Shaping a minibinder against a PemK/MazF toxin

The target is a PemK/MazF family toxin from a type II toxin-antitoxin system in Actinomycetes. The site centres on its C-terminal helix, which mixes acidic and nonpolar side chains, along with nearby loops.

Target sequence: MSSSFPKVVRRGRLYFVSDEKIIFVSNGKRTWHDTRRPVLVVSRDKVNSDESNEAIFVCPLSSGGNSSSFDVKIAAYEGGLRKKSWVRVDHCQRLLKSDLQDCLSQDGITPAAMEEVLANLAEIFLTP

The 64-residue starting binder: NYSQEEIHNAVFNEYKELYDKGELSDAEKKDFETFKKYGKLPRDPEQRKRSKKIIKKALRKLEQ

Modelled complex:
Amino acid sequence: MSSSFPKVVRRGRLYFVSDEKIIFVSNGKRTWHDTRRPVLVVSRDKVNSDESNEAIFVCPLSSGGNSSSFDVKIAAYEGGLRKKSWVRVDHCQRLLKSDLQDCLSQDGITPAAMEEVLANLAEIFLTP
Amino acid sequence: NYSQEEIHNAVFNEYKELYDKGELSDAEKKDFETFKKYGKLPRDPEQRKRSKKIIKKALRKLEQ
């Protein structure tokens, strides 16, 4: 359990990750750099708390405006954000718990926003 | 995380339950017919609002 990261991983919380860990379809040419990006943990807490499992699921956030009908807008300061941002639900992807850096806020996003994210994630499976 | 099949079945069962109770609107019955026939839900904004309500109900039950 060498590098057990001391942060608690919870669904609904936002964490910083290095930009290089995130894959965007529109940014397939993305180069590594030191900038950080918030991600929303969307995996169930049973998965997040399982110490034998390093994998989790996240949706990245962007502040560059709405880009997909699956985006969920999060207000400035919600979940510890500094500015309004959009959860890119159609870019949900697997990360390692060890990829997560600072937790933005222990409160996370609102329950209503989280429900919208989960519904949009489910909708992706149910539409063409 | 739920599988695609688990999500599909939960949503289908919610539509079926509401249909059997007579609680679907005419528009929602049409959405259900599309879902039964093609395995998918409509994509336009008003249709998405209707189906998202039912998807949220299905997910709440799945989370129990």
């Amino acid at each position: 359990m060498s590098s057990s990261f001391p942060k608690v991983v919870r669904r609904g919380r936002l964490y910083f990750v290095s930009d290089e860990k995130i894959i965007f379809v529109s940014n397939g040419k993305r180069t590594w750099h030191d900038t950080r990006r918030p991600v929303l943990v969307v995996s169930r807490d049973k998965v997040n708390s399982d110490e034998s499992n390093e994998a989790i699921f996240v949706c990245p956030l962007s502040s560059g405006g709405n880009s997909s009908s699956f985006d969920v807008k999060i207000a400035a300061y919600e979940g510890g954000l500094r500015k309004k941002s959009w959860v890119r639900v159609d870019h949900c992807q697997r990360l390692l718990k060890s990829d997560l850096q600072d937790c933005l806020s222990q409160d996370g996003i609102t329950p209503a926003a989280m429900e919208e994210v989960l519904a949009n994630l489910a909708e992706i499976f149910l539409t063409p | 995380n739920y599988s695609q099949e688990e999500i599909h079945n939960a949503v289908f069962n919610e539509y079926k339950e509401l249909y059997d109770k007579g609680e679907l609107s005419d528009a929602e019955k049409k959405d259900f017919e599309t879902f039964k026939k093609y395995g998918k839900l409509p994509r336009d904004p008003e249709q998405r609002k209707r189906s998202k309500k039912i998807i949220k109900k299905a997910l709440r039950k799945l989370e129990q």

All structures and outcomes here are a computer model's predictions, not laboratory measurements. Each round is compared with the parent sequence, the best design so far, and mutations are always in the binder.

1. What does R43I/R48H do? The binder's R43 rests against target P128, while R48 hydrogen-bonds to target S69 and forms a salt bridge with E123. The variant ranks far lower. I43 still touches P128 and H48 hydrogen-bonds to E123, but the salt bridge and the S69 bonds disappear. Histidine's shorter, mostly neutral side chain may be responsible, though the mutations come together.

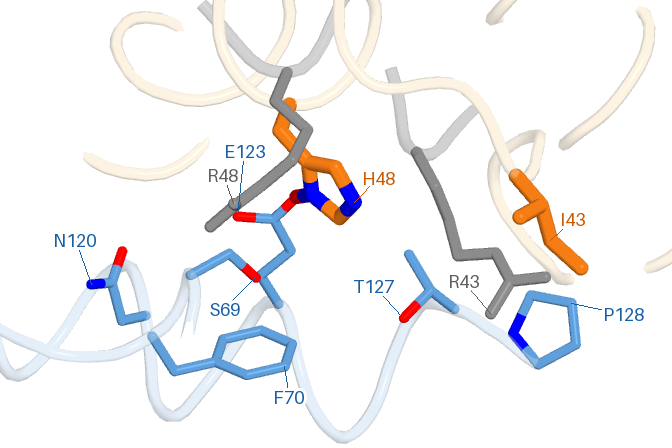
R43I/R48H near target S69, E123 and P128, with old side chains gray, new ones orange and target residues blue. These views use one predicted model apiece and draw its polar contacts as dashes; the text counts only contacts that most of the models share.

2. How does N13Q/S51Y fare? Neither binder residue has a steady contact with the target. Computed binding goes up, and this becomes the parent sequence. Q13 stays uninvolved, while Y51 lies against target E123 and hydrogen-bonds to it. Tyrosine's longer reach is a plausible explanation, but it is not tested alone.

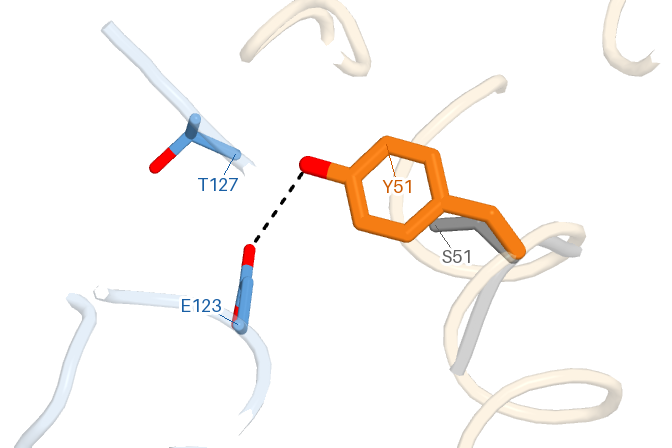
S51Y with target E123 and T127.

3. What comes of F35A/E63P? The binder's F35 touches target L126, and E63 pairs with target R11. Computed binding drops sharply. A35 loses its contact, P63 only grazes target R44, and binder L41 loses its backbone hydrogen bond to L126. Proline removes a charge and may disturb helix 3, but either mutation could be at fault.

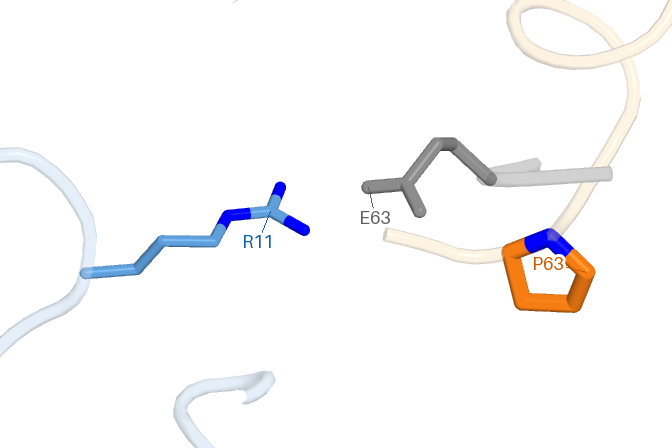
E63P with target R11.

4. Does one methylene matter in I55V? On helix 3, the binder's I55 sits against target A119, E123 and L126. The design ranks much lower. Valine reaches only A119, and binder V11 also loses touch with L126, suggesting that isoleucine's extra length holds this nonpolar cluster together.

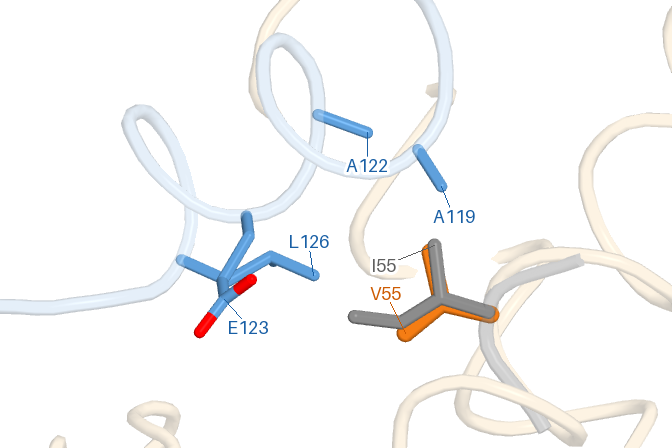
I55V among target A119, E123 and L126.

5. What about N1T/L59Y? The binder's N1 touches target F57, and L59 nestles against target L118, A119 and A122. This pair ranks lower. T1 keeps F57, but Y59 loses A119. A flat ring may fit this patch less well than leucine, although the threonine's share is unknown.

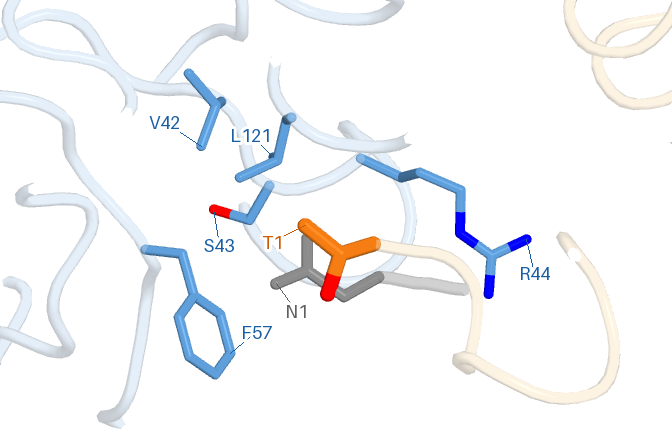
N1T near target S43, R44 and F57.

6. How do the rings exchanged in Y2W/Y51H perform? The binder's Y2 leans on target R44, and Y51 hydrogen-bonds to target E123. Computed binding goes down. W2 and H51 both keep those interactions, so the contacts do not explain the decline.

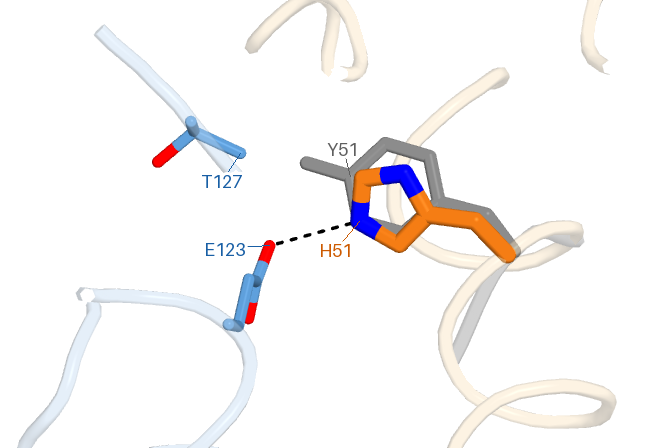
Y51H beside target E123 and T127.

7. What happens with L41E/L59Y? The binder's L41 touches target L126 and shares a backbone hydrogen bond with it, while L59 covers target L118, A119 and A122. The result ranks far lower. Y59 again misses A119, E41 shifts to target T127, and binder V11 and F35 lose L126 too. The fall is steeper than in round 5, hinting that a charge beside this greasy patch adds its own cost.

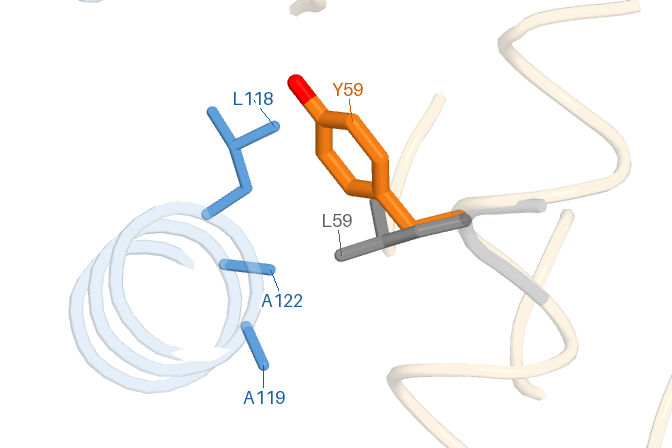
L59Y against target L118, A119 and A122.

8. What is the effect of R48Y alone? The binder's R48 links the backbone of target S69 with the carboxylate of E123. Computed binding falls steeply. The model cannot place this variant with confidence, so there are no new contacts to read. Tyrosine lacks the positive charge that probably anchors this spot.

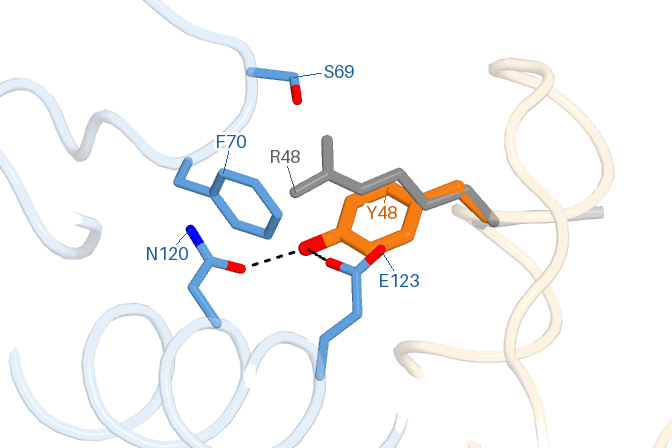
R48Y near target S69 and E123.

9. How does the binder's tip respond to N1M/Y2I? N1 touches target F57, and Y2 touches target R44. The ranking is essentially unchanged, and the parent sequence stays. M1 adds target L121 and F125, I2 keeps R44, and binder L59 slips off A122. Extra contact at a probably flexible terminus seems to buy little.

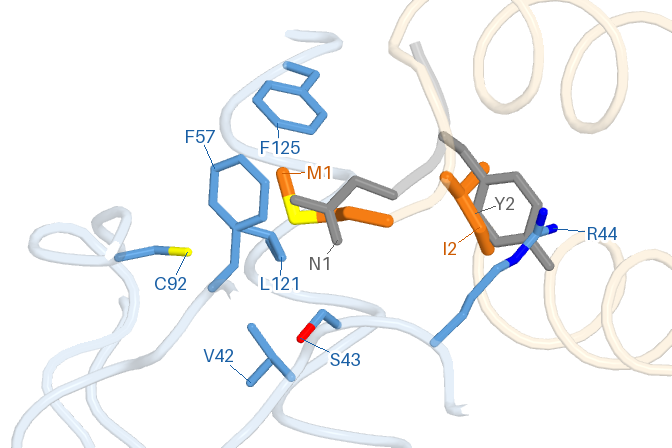
N1M/Y2I near target R44, F57, L121 and F125.

10. What does trimming helix 1 with I7V do? The binder's I7 meets target A122, F125 and L126. Computed binding holds steady, so the mutation is not kept. Valine reaches the same residues, which may be why this trim is tolerated where I55V is not.

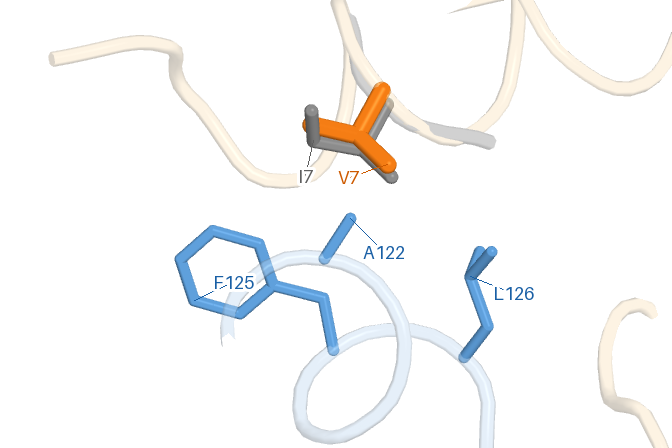
I7V against target A122, F125 and L126.

11. Where does Q4E/F35L lead? The binder's Q4 lies against target F125 and hydrogen-bonds to its backbone, while F35 touches target L126. The variant ranks higher and becomes the parent sequence. E4 stays against F125 without the hydrogen bond, and L35 has no steady target contact. These losses do not explain the gain, and neither mutation can be credited separately.

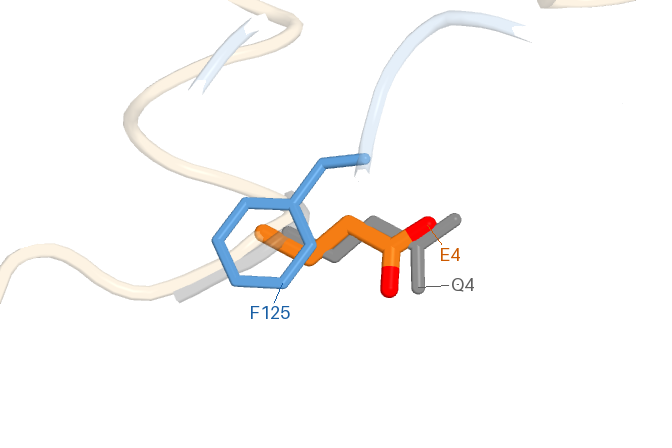
Q4E beside target F125.

12. What follows from the loop mutation P42K? The binder's P42 only brushes target T127. Computed binding rises, and K42 is carried forward. The lysine has no steady contact itself, but neighbouring R43 moves from target P128 to F70 and T127. Removing proline may let the loop settle differently, and positive charge may suit the acidic surface nearby.

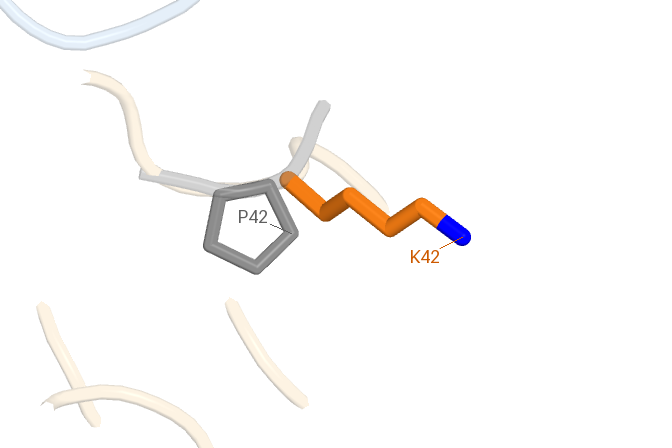
P42K, with no target residue close enough to be drawn.

13. How does L59F fit? The binder's L59 rests on target L118, A119 and A122. It ranks far below the parent sequence. Like tyrosine, phenylalanine keeps L118 and A122 but loses A119. With no other mutation present, this supports the idea that the patch suits leucine's branched shape better than a ring.

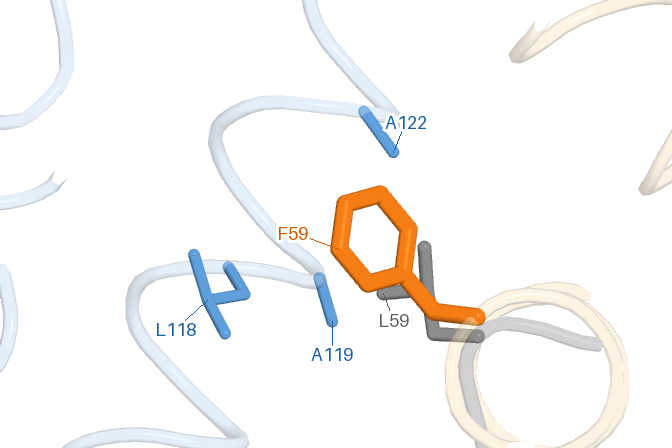
L59F against target L118, A119 and A122.

14. What does K56A change? The binder's K56 runs past target E115 and A119 and makes a salt bridge with E116. Computed binding goes down a long way. Alanine retains only the E115 contact, and the missing charge pair is the likely cost on this acidic stretch.

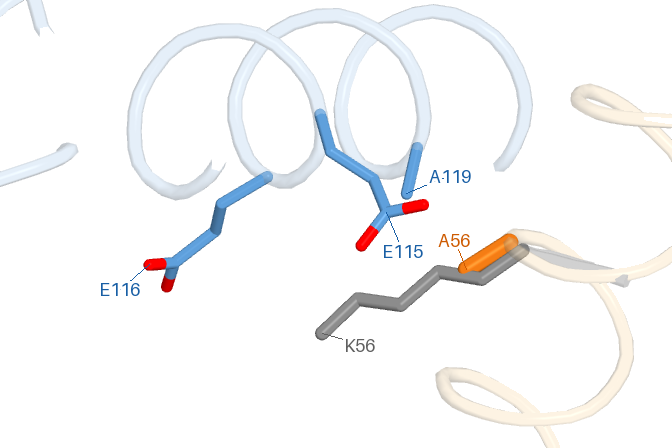
K56A facing target E115, E116 and A119.

15. What about I55K? The binder's I55 is tucked against target A119 and L126, with acidic E123 alongside. The mutation ranks much lower, and the model finds no dependable placement for the binder. Despite the nearby glutamate, this position appears to need a nonpolar side chain that fills the space.

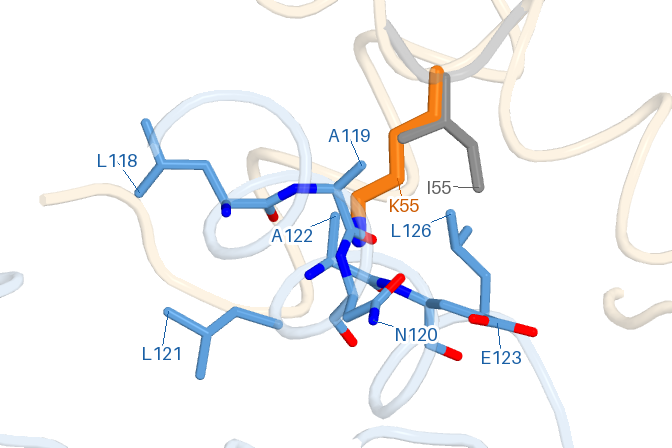
I55K laid onto the earlier design's pose, near target A119, E123 and L126.

16. How does N1A/R48W turn out? The binder's N1 touches target F57, and R48 bridges target S69 and E123. Computed binding plunges. A1 makes a backbone hydrogen bond with target V42. W48 touches A119 and hydrogen-bonds to E123, but S69 and the salt bridge are lost, and binder Y51 leaves E123. Round 8 makes the arginine's removal the likelier cause.

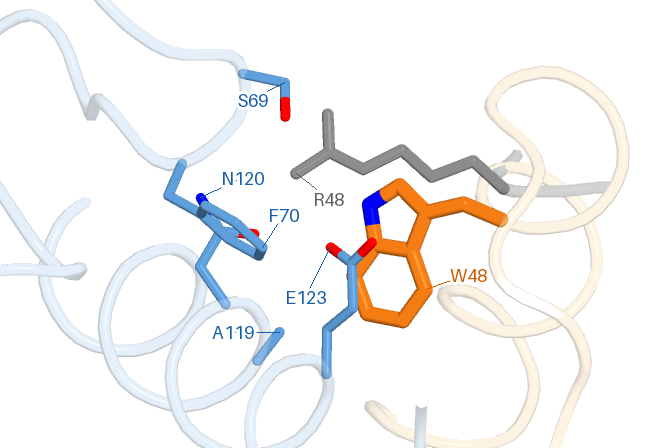
R48W near target S69, A119 and E123.

17. What does K56R do? The binder's K56 pairs with target E116 and touches E115 and A119. The two designs rank about level, so lysine stays. Arginine gives up A119 but keeps the salt bridge. Set beside K56A, this suggests that a long, positive side chain is what counts.

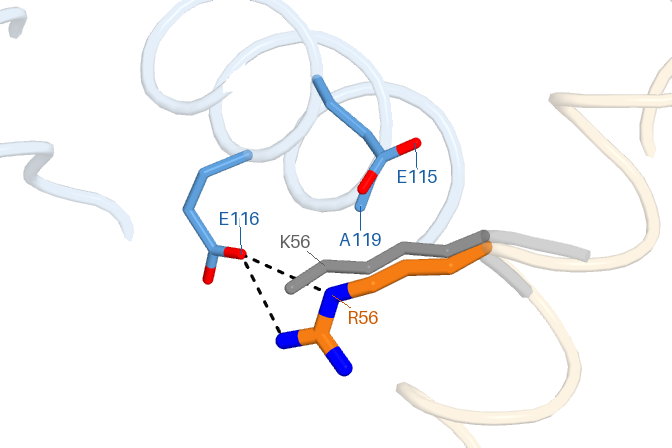
K56R facing target E115, E116 and A119.

18. What results from R43N/R48F? The binder's R43 lies against target F70 and T127, and R48 holds target S69 and E123. The pair ranks far lower. N43 keeps only T127, F48 merely touches E123, and binder Y51 loses its hydrogen bond. The mutations are not separated, but the result matches every other replacement of R48.

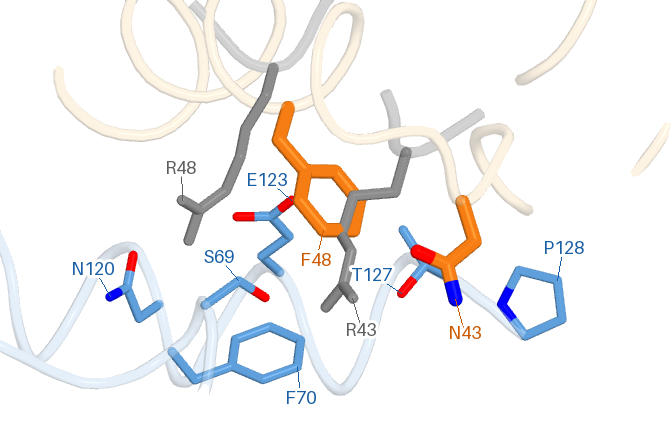
R43N/R48F near target S69, F70, E123 and T127.

The best design comes from round 12 and carries Q4E/N13Q/F35L/P42K/S51Y. It ranks far above the start, with a confidently predicted interface.

Final sequence: NYSEEEIHNAVFQEYKELYDKGELSDAEKKDFETLKKYGKLKRDPEQRKRYKKIIKKALRKLEQ

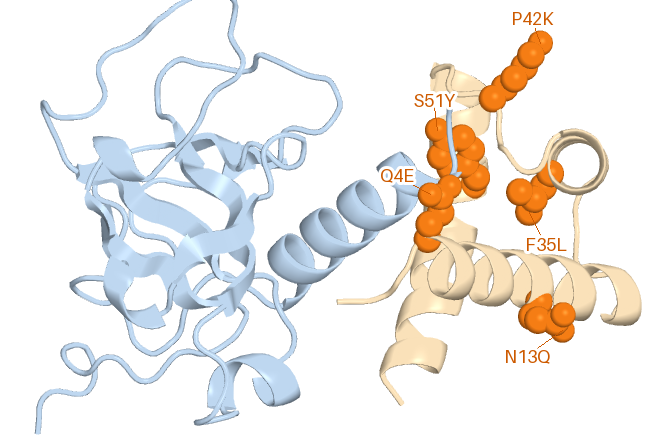
The final complex, with the target pale blue, the binder pale orange and side chains that differ from the start as orange spheres.

The predictions favor a binder that covers the nonpolar face of the target's C-terminal helix and meets its glutamates with positive charge. On the binder, that means isoleucine at 55 against target A119 and L126, leucine at 59 against L118, A119 and A122, and isoleucine or valine at 7. They favor arginine at 48 for target S69 and E123, and lysine or arginine at 56 for target E116.

Around that core, the model prefers lysine to proline at binder position 42. Paired mutations give more tentative support to the binder's Y51 beside target E123, L41 beside target L126, and E63 opposite target R11. The predictions argue against rings at binder positions 48 and 59, a shorter or charged side chain at 55, and losing the long positive side chain at 56.